Mutating a nanobody against a Massilia DUF3617 domain-containing protein

The target, a DUF3617 domain-containing protein from Massilia: MLAGACGMAAASPDDDKLRLLSCDMPSAAGRKEAVDWFNATAQILERDAGHRIAGPIRLGKACLQDVTVAGGFGLVMVQGDICNTRLEDFTDALAAAGTPLGTEAEASRPEVVLGMQGANRGYQVTRGRMDPRTGKFQPGATPYAFTCMAAEGGPQ

The starting binder, a nanobody: QVQLQESGGGLVQPGGSLRLSCAASGFSVSDAVMSWVRQAPGEGREWVSTISGYMDVKYYADSVKGRFTIARDNVKNTLYLLMDSLKSDDTAVYYCARPDLVDPSKTYWGQGTQVTVSS

Folding the sequences together gives this model.
């Protein structure tokens, strides 16, 4: 029993869902619910067992739309258009969910606004949406897009 | 016209090291997601490592983490797998791939290079 523990707020269900969509690990207590929510919300792409959430979703302050989730080669990848009017609302939501924030990138690529690299997990925010096959950026429905990748076994 | 050519495989003793190379043509490795996948005789393909083109983020299977390093040389348009502390379980044909995570049937594969770890 941790009688002296500081009053950390319990992870909200929206925080757990946002962690899931940012290639992070939901809290142990909320993981099943977040996965169940994703399975009920996403459409399975008939050919490749990938998933899509077409419409906007709000998870805390974050807004994402046209979310795609794909897997293979030991990885999961999530992409979505950031639909927040202010990018700071999206990054504040990542921080509130406990996802480490990246720094503004000294980009080898002018499209990259910020990114984070961890153990077998990383994400970036870009101007335009990245085609992960070619590395080229396409105009999206919104000015900024979010892409993350993680090993399917999770970070170590 | 996308082509991938692996090299650098061979016979090595346990604890040894090898560097695999994958020369790419028809696209830039600096822009692409690139992977190493291996296949031991009589088994399915096992993912080894991936590097993302847009953030240079490196991903490893648990079985190789801490022993293998994925890297690329954008000038030579070449992907590498640096393998240290090799074990007999690492014996396999190693393939370079440019995966298509949306449609895996469109993945480009190299021909493979054999790595054998044996005393």
């Amino acid at each position: 029993m941790l009688a002296g523990a500081c009053g950390m707020a319990a992870a909200s269900p929206d925080d757990d869902k946002l962690r899931l969509l940012s290639c992070d690990m939901p809290s142990a207590a909320g993981r099943k619910e977040a996965v169940d929510w994703f399975n009920a919300t996403a459409q399975i792409l008939e050919r490749d067992a990938g998933h899509r959430i077409a419409g906007p979703i709000r998870l805390g302050k974050a807004c994402l739309q046209d979310v795609t989730v794909a897997g293979g080669f030991g990885l999961v990848m999530v992409q979505g258009d950031i639909c927040n009017t202010r990018l700071e609302d999206f990054t504040d939501a990542l921080a509130a969910a406990g996802t480490p924030l990246g720094t503004e990138a000294e980009a080898s690529r002018p499209e990259v606004v910020l990114g984070m690299q961890g153990a077998n997990r990383g994400y970036q925010v870009t101007r335009g949406r990245m085609d992960p096959r070619t590395g080229k950026f396409q105009p999206g429905a919104t000015p900024y897009a979010f892409t993350c990748m993680a090993a399917e076994g999770g970070p170590q | 016209q996308v082509q991938l050519q692996e090299s650098g495989g061979g016979l090595v003793q346990p604890g040894g090291s090898l560097r695999l190379s994958c020369a790419a043509s028809g696209f830039s490795v600096s822009d692409a997601v690139m992977s190493w996948v291996r296949q031991a005789p009589g088994e399915g393909r096992e993912w080894v490592s991936t590097i993302s083109g847009y953030m240079d983020v490196k991903y490893y299977a648990d079985s190789v983490k801490g022993r293998f390093t994925i890297a690329r040389d954008n000038v030579k348009n070449t992907l590498y797998l640096l393998m240290d502390s090799l074990k007999s379980d690492d014996t396999a044909v190693y393939y370079c791939a440019r995966p298509d995570l949306v449609d895996p049937s469109k993945t480009y594969w190299g021909q493979g290079t054999q790595v054998t770890v044996s005393s």

The site spans several target strands, which carry Leu75, Gln124 and Met149, and neighbouring loops, which carry Phe73, Arg109 and Arg133. The binder meets it with all three complementarity-determining regions (CDRs) and part of its framework. Residues are numbered sequentially along each chain, not by an antibody scheme.

All structures here, and all verdicts on binding, are computed rather than measured. Each candidate adds a mutation to the baseline, the best design so far, and is compared with it.

1. Would M55A make a stronger or a weaker candidate? Neither; predicted binding is about the same. In CDR2, Met55 lies against the target's Gly122, Tyr123 and Gln124, whereas alanine only grazes Gln124. The binder's Arg98 gains a hydrogen bond to the backbone of target Arg133. The long methionine side chain seems dispensable here, but the starting design remains the baseline.

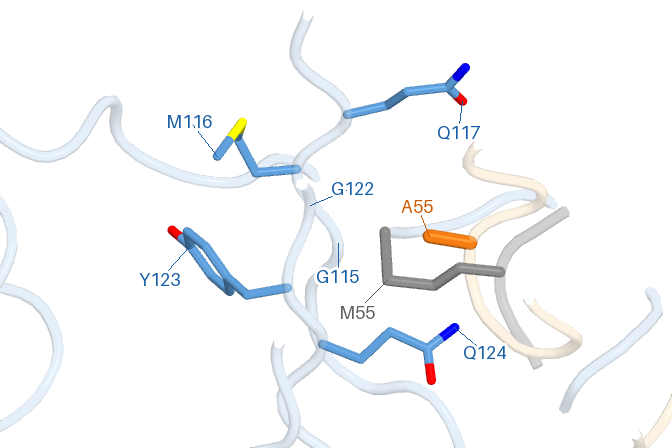
M55A near target Gly122, Tyr123 and Gln124, with the old side chain gray, the new one orange and target residues blue. The close-ups each come from a single predicted structure, whose polar contacts are dashed; a bond that most other predictions lack is treated as absent in the text.

2. After the D100W mutation, does binding go down? Yes, it is predicted to fall. Asp100 in CDR3 rests against target Arg133 and forms a salt bridge with it. Tryptophan removes the charge and adds considerable bulk, either of which might hurt. The candidate cannot be placed reliably on the target, so its contacts are unknown, and it is dropped.

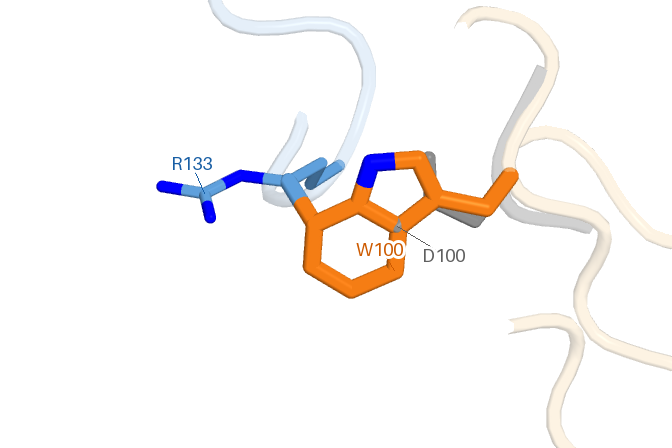
D100W beside target Arg133.

3. What is L101S likely to do to binding? Diminish it, by the prediction. Leu101 in CDR3 sits against the target's Gly72 and Met77, while the serine candidate has no dependable modelled position. A small polar side chain probably cannot replace leucine's hydrophobic contact. Leucine stays.

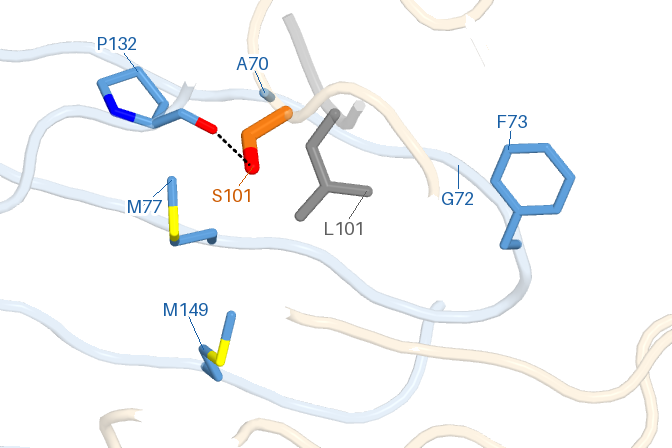
L101S with target Gly72, Phe73 and Met77.

4. Would P104R bind more strongly or more weakly? More strongly, the prediction suggests. Pro104 in CDR3 has no consistent target contact, but arginine hydrogen-bonds to the backbone of target Gly71 and leans on Phe73. The binder's Ser35 and Thr50 also gain contacts with that phenylalanine, although its Asp31 loses a backbone hydrogen bond to target Gly135 and its Val57 leaves target Gln117. A fuller hold on the Phe73 loop plausibly outweighs those losses. P104R joins the baseline.

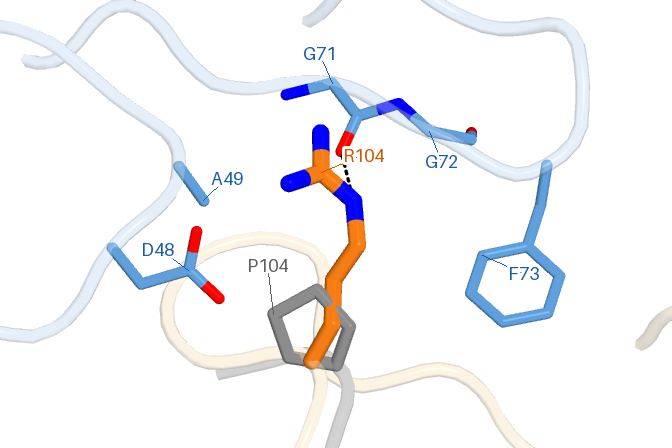
P104R alongside target Gly71, Gly72 and Phe73.

5. Does binding drop with M55Y? No, it is predicted to stay level. In this baseline, CDR2's Met55 touches target residues Gly122 to Gln124 and Thr147 to Met149, and its backbone hydrogen-bonds to Gln117. Tyrosine lies only against Gln117. The binder's Val57 regains that same partner, while its Tyr54 loses a hydrogen bond to target Gln124. Position 55 appears to tolerate small and large side chains alike, and methionine stays.

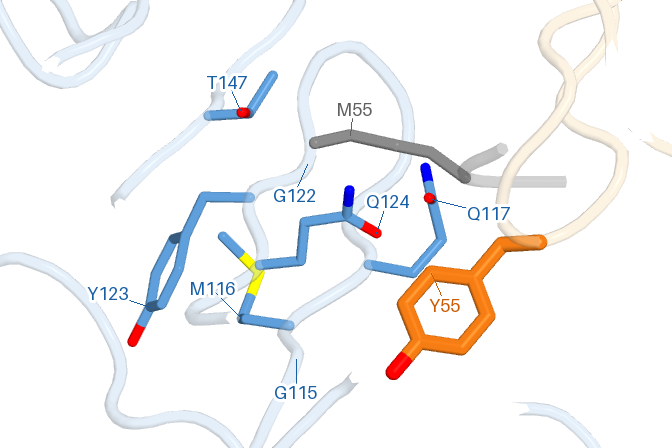
M55Y near target Gln117, Gln124 and Thr147.

6. What is the likely effect of D56N? Enhanced binding is predicted. Both aspartate and asparagine at this CDR2 position merely brush target Gln117, so the contacts do not explain the gain. Removing a negative charge while keeping the shape may help, but that is conjecture. The baseline now carries D56N+P104R.

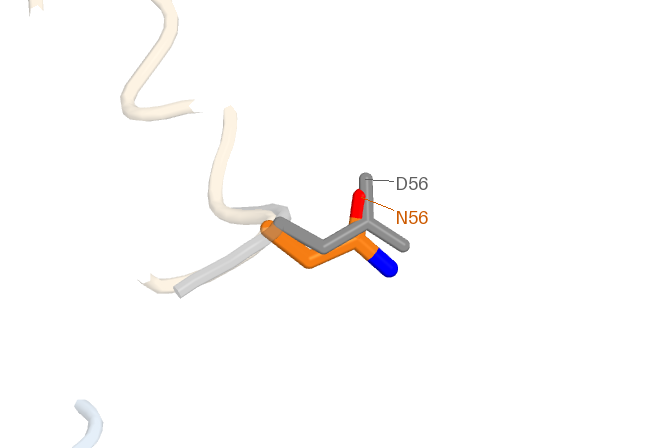
D56N, with no target residue close enough to be drawn.

7. Would P99Y be a stronger or a weaker candidate? Far weaker, as computed. Pro99 in CDR3 sits against target Phe73, and with tyrosine no trustworthy arrangement of the complex emerges. Proline is compact and restricts the backbone, so a large aromatic ring may crowd the target or alter the shape of CDR3. Proline is retained.

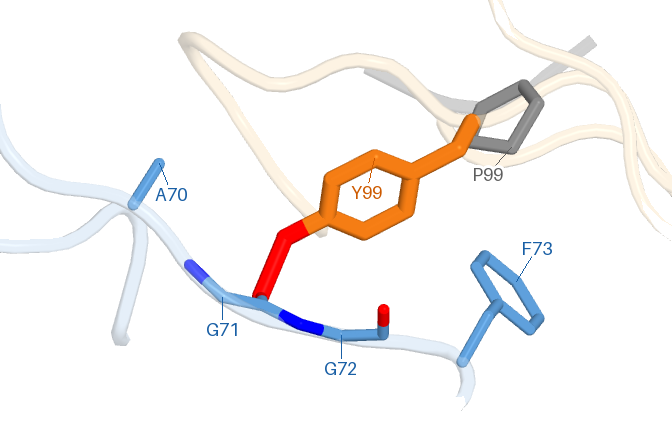
P99Y beside target residues Ala70 to Phe73.

8. After A97E, does binding go down? Yes, predicted binding falls steeply. Ala97, at the base of CDR3, only just reaches target Phe73. The glutamate candidate's placement is too uncertain to read contacts from, but a longer, charged side chain probably fits poorly in the hydrophobic surroundings of that ring. The baseline keeps alanine.

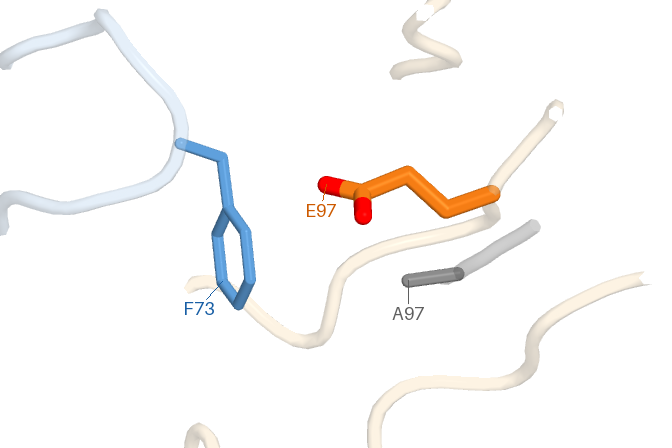
A97E near target Phe73.

9. What is D103K likely to do to binding? Next to nothing, according to the prediction. Asp103 in CDR3 has no lasting target contact in this baseline, whereas lysine reaches target Glu46 and forms a salt bridge. Such a bridge can gain little when water competes for both charges, which may be the case here. The mutation is not carried forward.

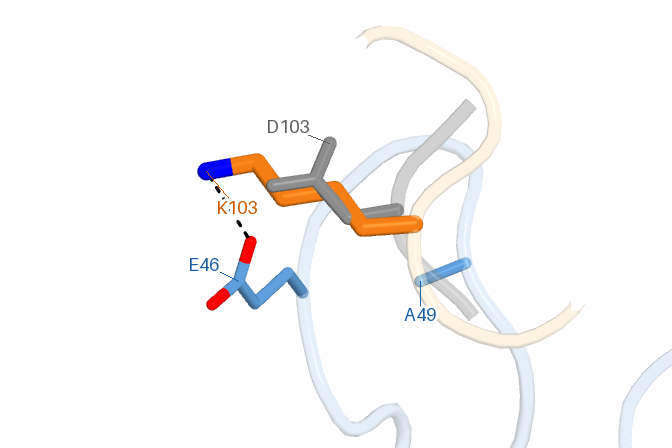
D103K with target Glu46 and Ala49.

10. Would D100T strengthen or weaken binding? Neither; the two are modelled as about equal. Threonine gives up the salt bridge to target Arg133 but still touches that residue and adds Pro132, which the binder's Val102 now meets too. Binder Tyr54 loses its hydrogen bond to target Gln124, and binder Arg98 no longer holds its charge near target Arg133. New packing and reduced repulsion may offset the lost bonds. Asp100 stays.

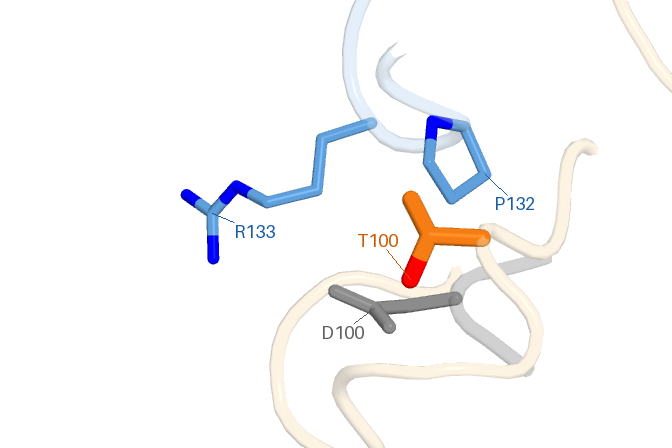
D100T beside target Pro132 and Arg133.

11. Does binding go down after Y59D? No, it is predicted to go up instead. Tyr59 in CDR2 contacts the target's Leu75, Ala150 and Ala151 and hydrogen-bonds to the Met149 backbone. Aspartate keeps Ala151 and hydrogen-bonds to target Gln156 and the backbone of Glu152 and Gly153. Backbone amides are good partners for a carboxylate, which may explain the gain. The binder's Val33, Tyr54 and Val57 also pick up target Leu75, Arg109 and Asn120 respectively, while its Ser35 loosens from target Phe73. Y59D enters the baseline.

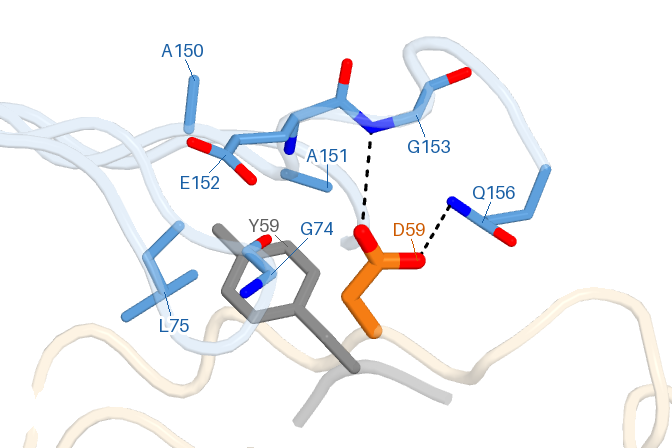
Y59D with target Ala151, Glu152, Gly153 and Gln156.

12. How is A32E likely to affect binding? It is predicted to diminish it. Ala32 in CDR1 skims target Arg133, and glutamate only skims Arg133, Thr134 and Gly135, forming no salt bridge. The neighbouring binder residue Asp31 loses its packing against target Gly135. The larger, charged side chain may disturb CDR1, at a cost not repaid by separating the charges of binder Arg98 and target Arg133. Alanine remains.

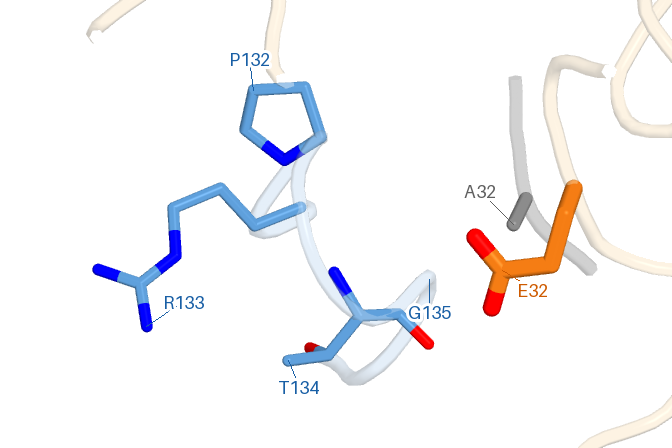
A32E near target Arg133, Thr134 and Gly135.

13. Would K106R make a stronger or a weaker candidate? Neither; its computed binding is roughly equivalent. Lys106 in CDR3 hardly meets target Arg133, while arginine lies against it, bringing like charges together. The binder also loses Asp100's salt bridge to that residue and Asp31's packing against target Gly135. The added contact may balance these costs, and the baseline is unchanged.

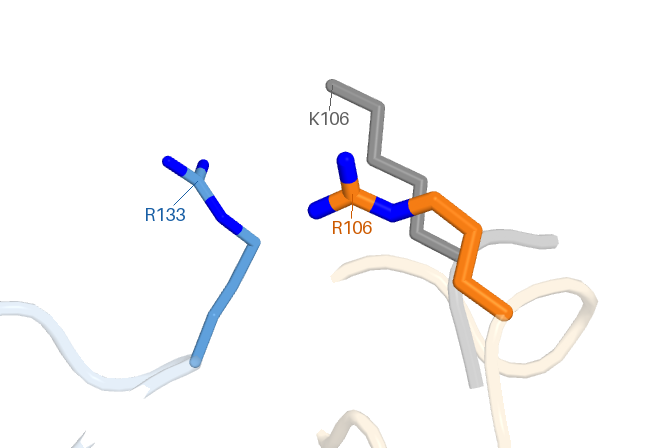
K106R beside target Arg133.

14. After the Y54W mutation, does binding fall? No, it holds level in the prediction. Tyr54 in CDR2 rests on the target's Arg109, Gln124 and Met130, with hydrogen bonds to Gln117 and Gln124. Tryptophan covers target Met130, Pro132 and Met149, and bonds to Gln124 through its own backbone. Either aromatic ring seems to suit this partly hydrophobic patch. Tyrosine is kept.

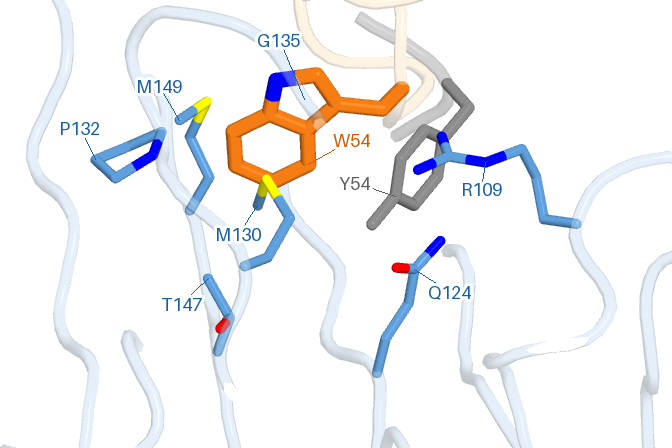
Y54W with target Gln124, Met130, Pro132 and Met149.

15. What is S35F likely to do to binding? Diminish it greatly, as modelled. Ser35 in CDR1 lightly touches target Phe73. Phenylalanine presses against that ring, but the binder shifts: its Val37 loses contact with Phe73, its Trp47 loses a hydrogen bond to the Phe73 backbone, and its Val57 leaves target Asn120. The new ring probably takes up room that the target's ring needs, and the candidate is dropped.

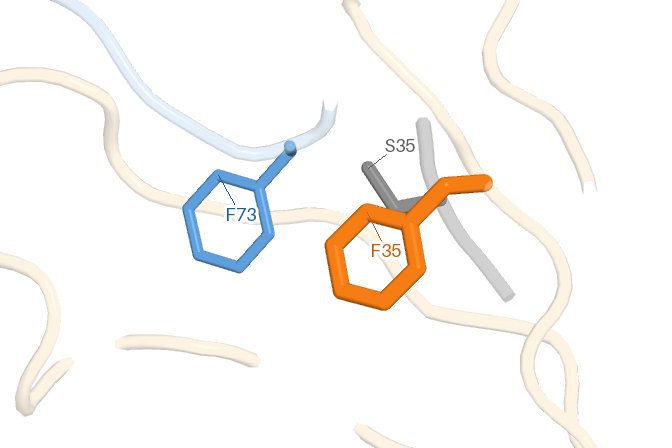
S35F beside target Phe73.

16. Would R98V bind more strongly or more weakly? Neither, by the prediction. Arg98 in CDR3 lies against target Arg133 despite their like charges, and valine keeps the contact without the repulsion. The binder gains Leu101 packing against target Gly72, an Asp103 salt bridge to target Arg47 and a Lys106 backbone hydrogen bond to target Arg133. Its Asp31 loses the backbone bond to target Gly135. The contacts do not explain why these gains bring no benefit, and Arg98 stays.

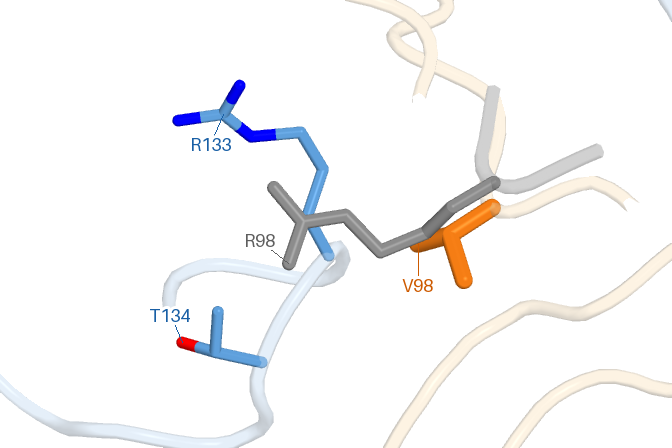
R98V near target Arg133 and Thr134.

17. Does binding go down with D31Y? No, it is expected to stay level. Asp31 in CDR1 forms salt bridges with the target's Arg109 and Lys136 and a backbone hydrogen bond with Gly135. Tyrosine simply rests against Arg109 and Gly135, and the charges of binder Arg98 and target Arg133 move apart. Ring contact and reduced repulsion may make up for the lost bonds. The baseline keeps aspartate.

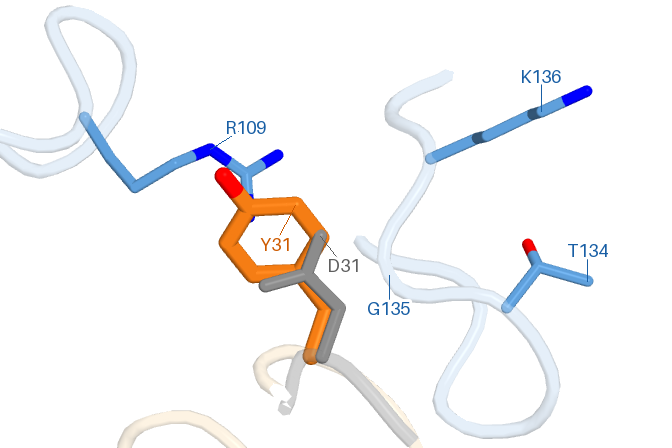
D31Y with target Arg109, Gly135 and Lys136.

18. What is the likely effect of D100K? Diminished binding is predicted. Lysine still touches target Arg133 but cannot form aspartate's salt bridge. The binder's Leu101 trades target Phe73 for Gly72 and its Asp31 loses the bridge to target Arg109, although its Val102 gains target Pro132 and its Arg98 charge draws away from Arg133. Since threonine is tolerated here while tryptophan and lysine are not, bulk or positive charge is a likelier problem than the missing bridge alone. The mutation is dropped.

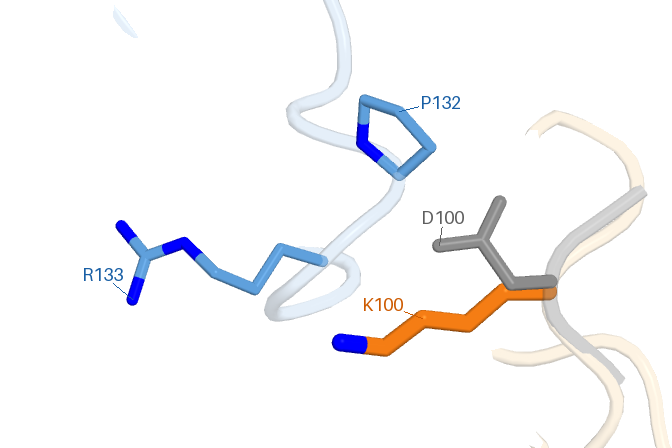
D100K beside target Pro132 and Arg133.

The best design overall is candidate 11, which carries D56N+Y59D+P104R. It is predicted to bind far better than the starting design, and confidence in its modelled interface is moderate.

Its sequence: QVQLQESGGGLVQPGGSLRLSCAASGFSVSDAVMSWVRQAPGEGREWVSTISGYMNVKDYADSVKGRFTIARDNVKNTLYLLMDSLKSDDTAVYYCARPDLVDRSKTYWGQGTQVTVSS

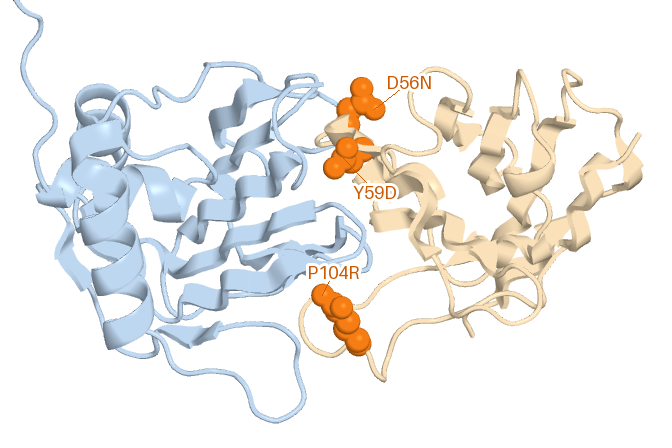
The whole final complex, with the target pale blue, the binder pale orange and the side chains of D56N+Y59D+P104R as orange spheres.

Against this target, the predictions favor a binder that surrounds the target's Phe73 without crowding it. The binder's Val37, Trp47, Pro99, Leu101 and Trp109 supply hydrophobic contact, while its Trp47, Thr50 and Arg104 hydrogen-bond to the backbone of that target loop. In CDR2, they favor aspartate at 59, facing the backbone of target Glu152 and Gly153, and asparagine over aspartate at 56, for reasons the contacts leave open.

Other binder positions allow more choice. Either tyrosine or tryptophan serves at 54, and a compact aspartate or threonine suits 100, beside target Arg133. Positions 31, 55, 98, 103 and 106 accept the replacements tried without predicted gain, even when a salt bridge is added. The changes to avoid in the binder are large rings at 35 or 99, glutamate at 97 or 32, serine in place of Leu101, and tryptophan or lysine at 100.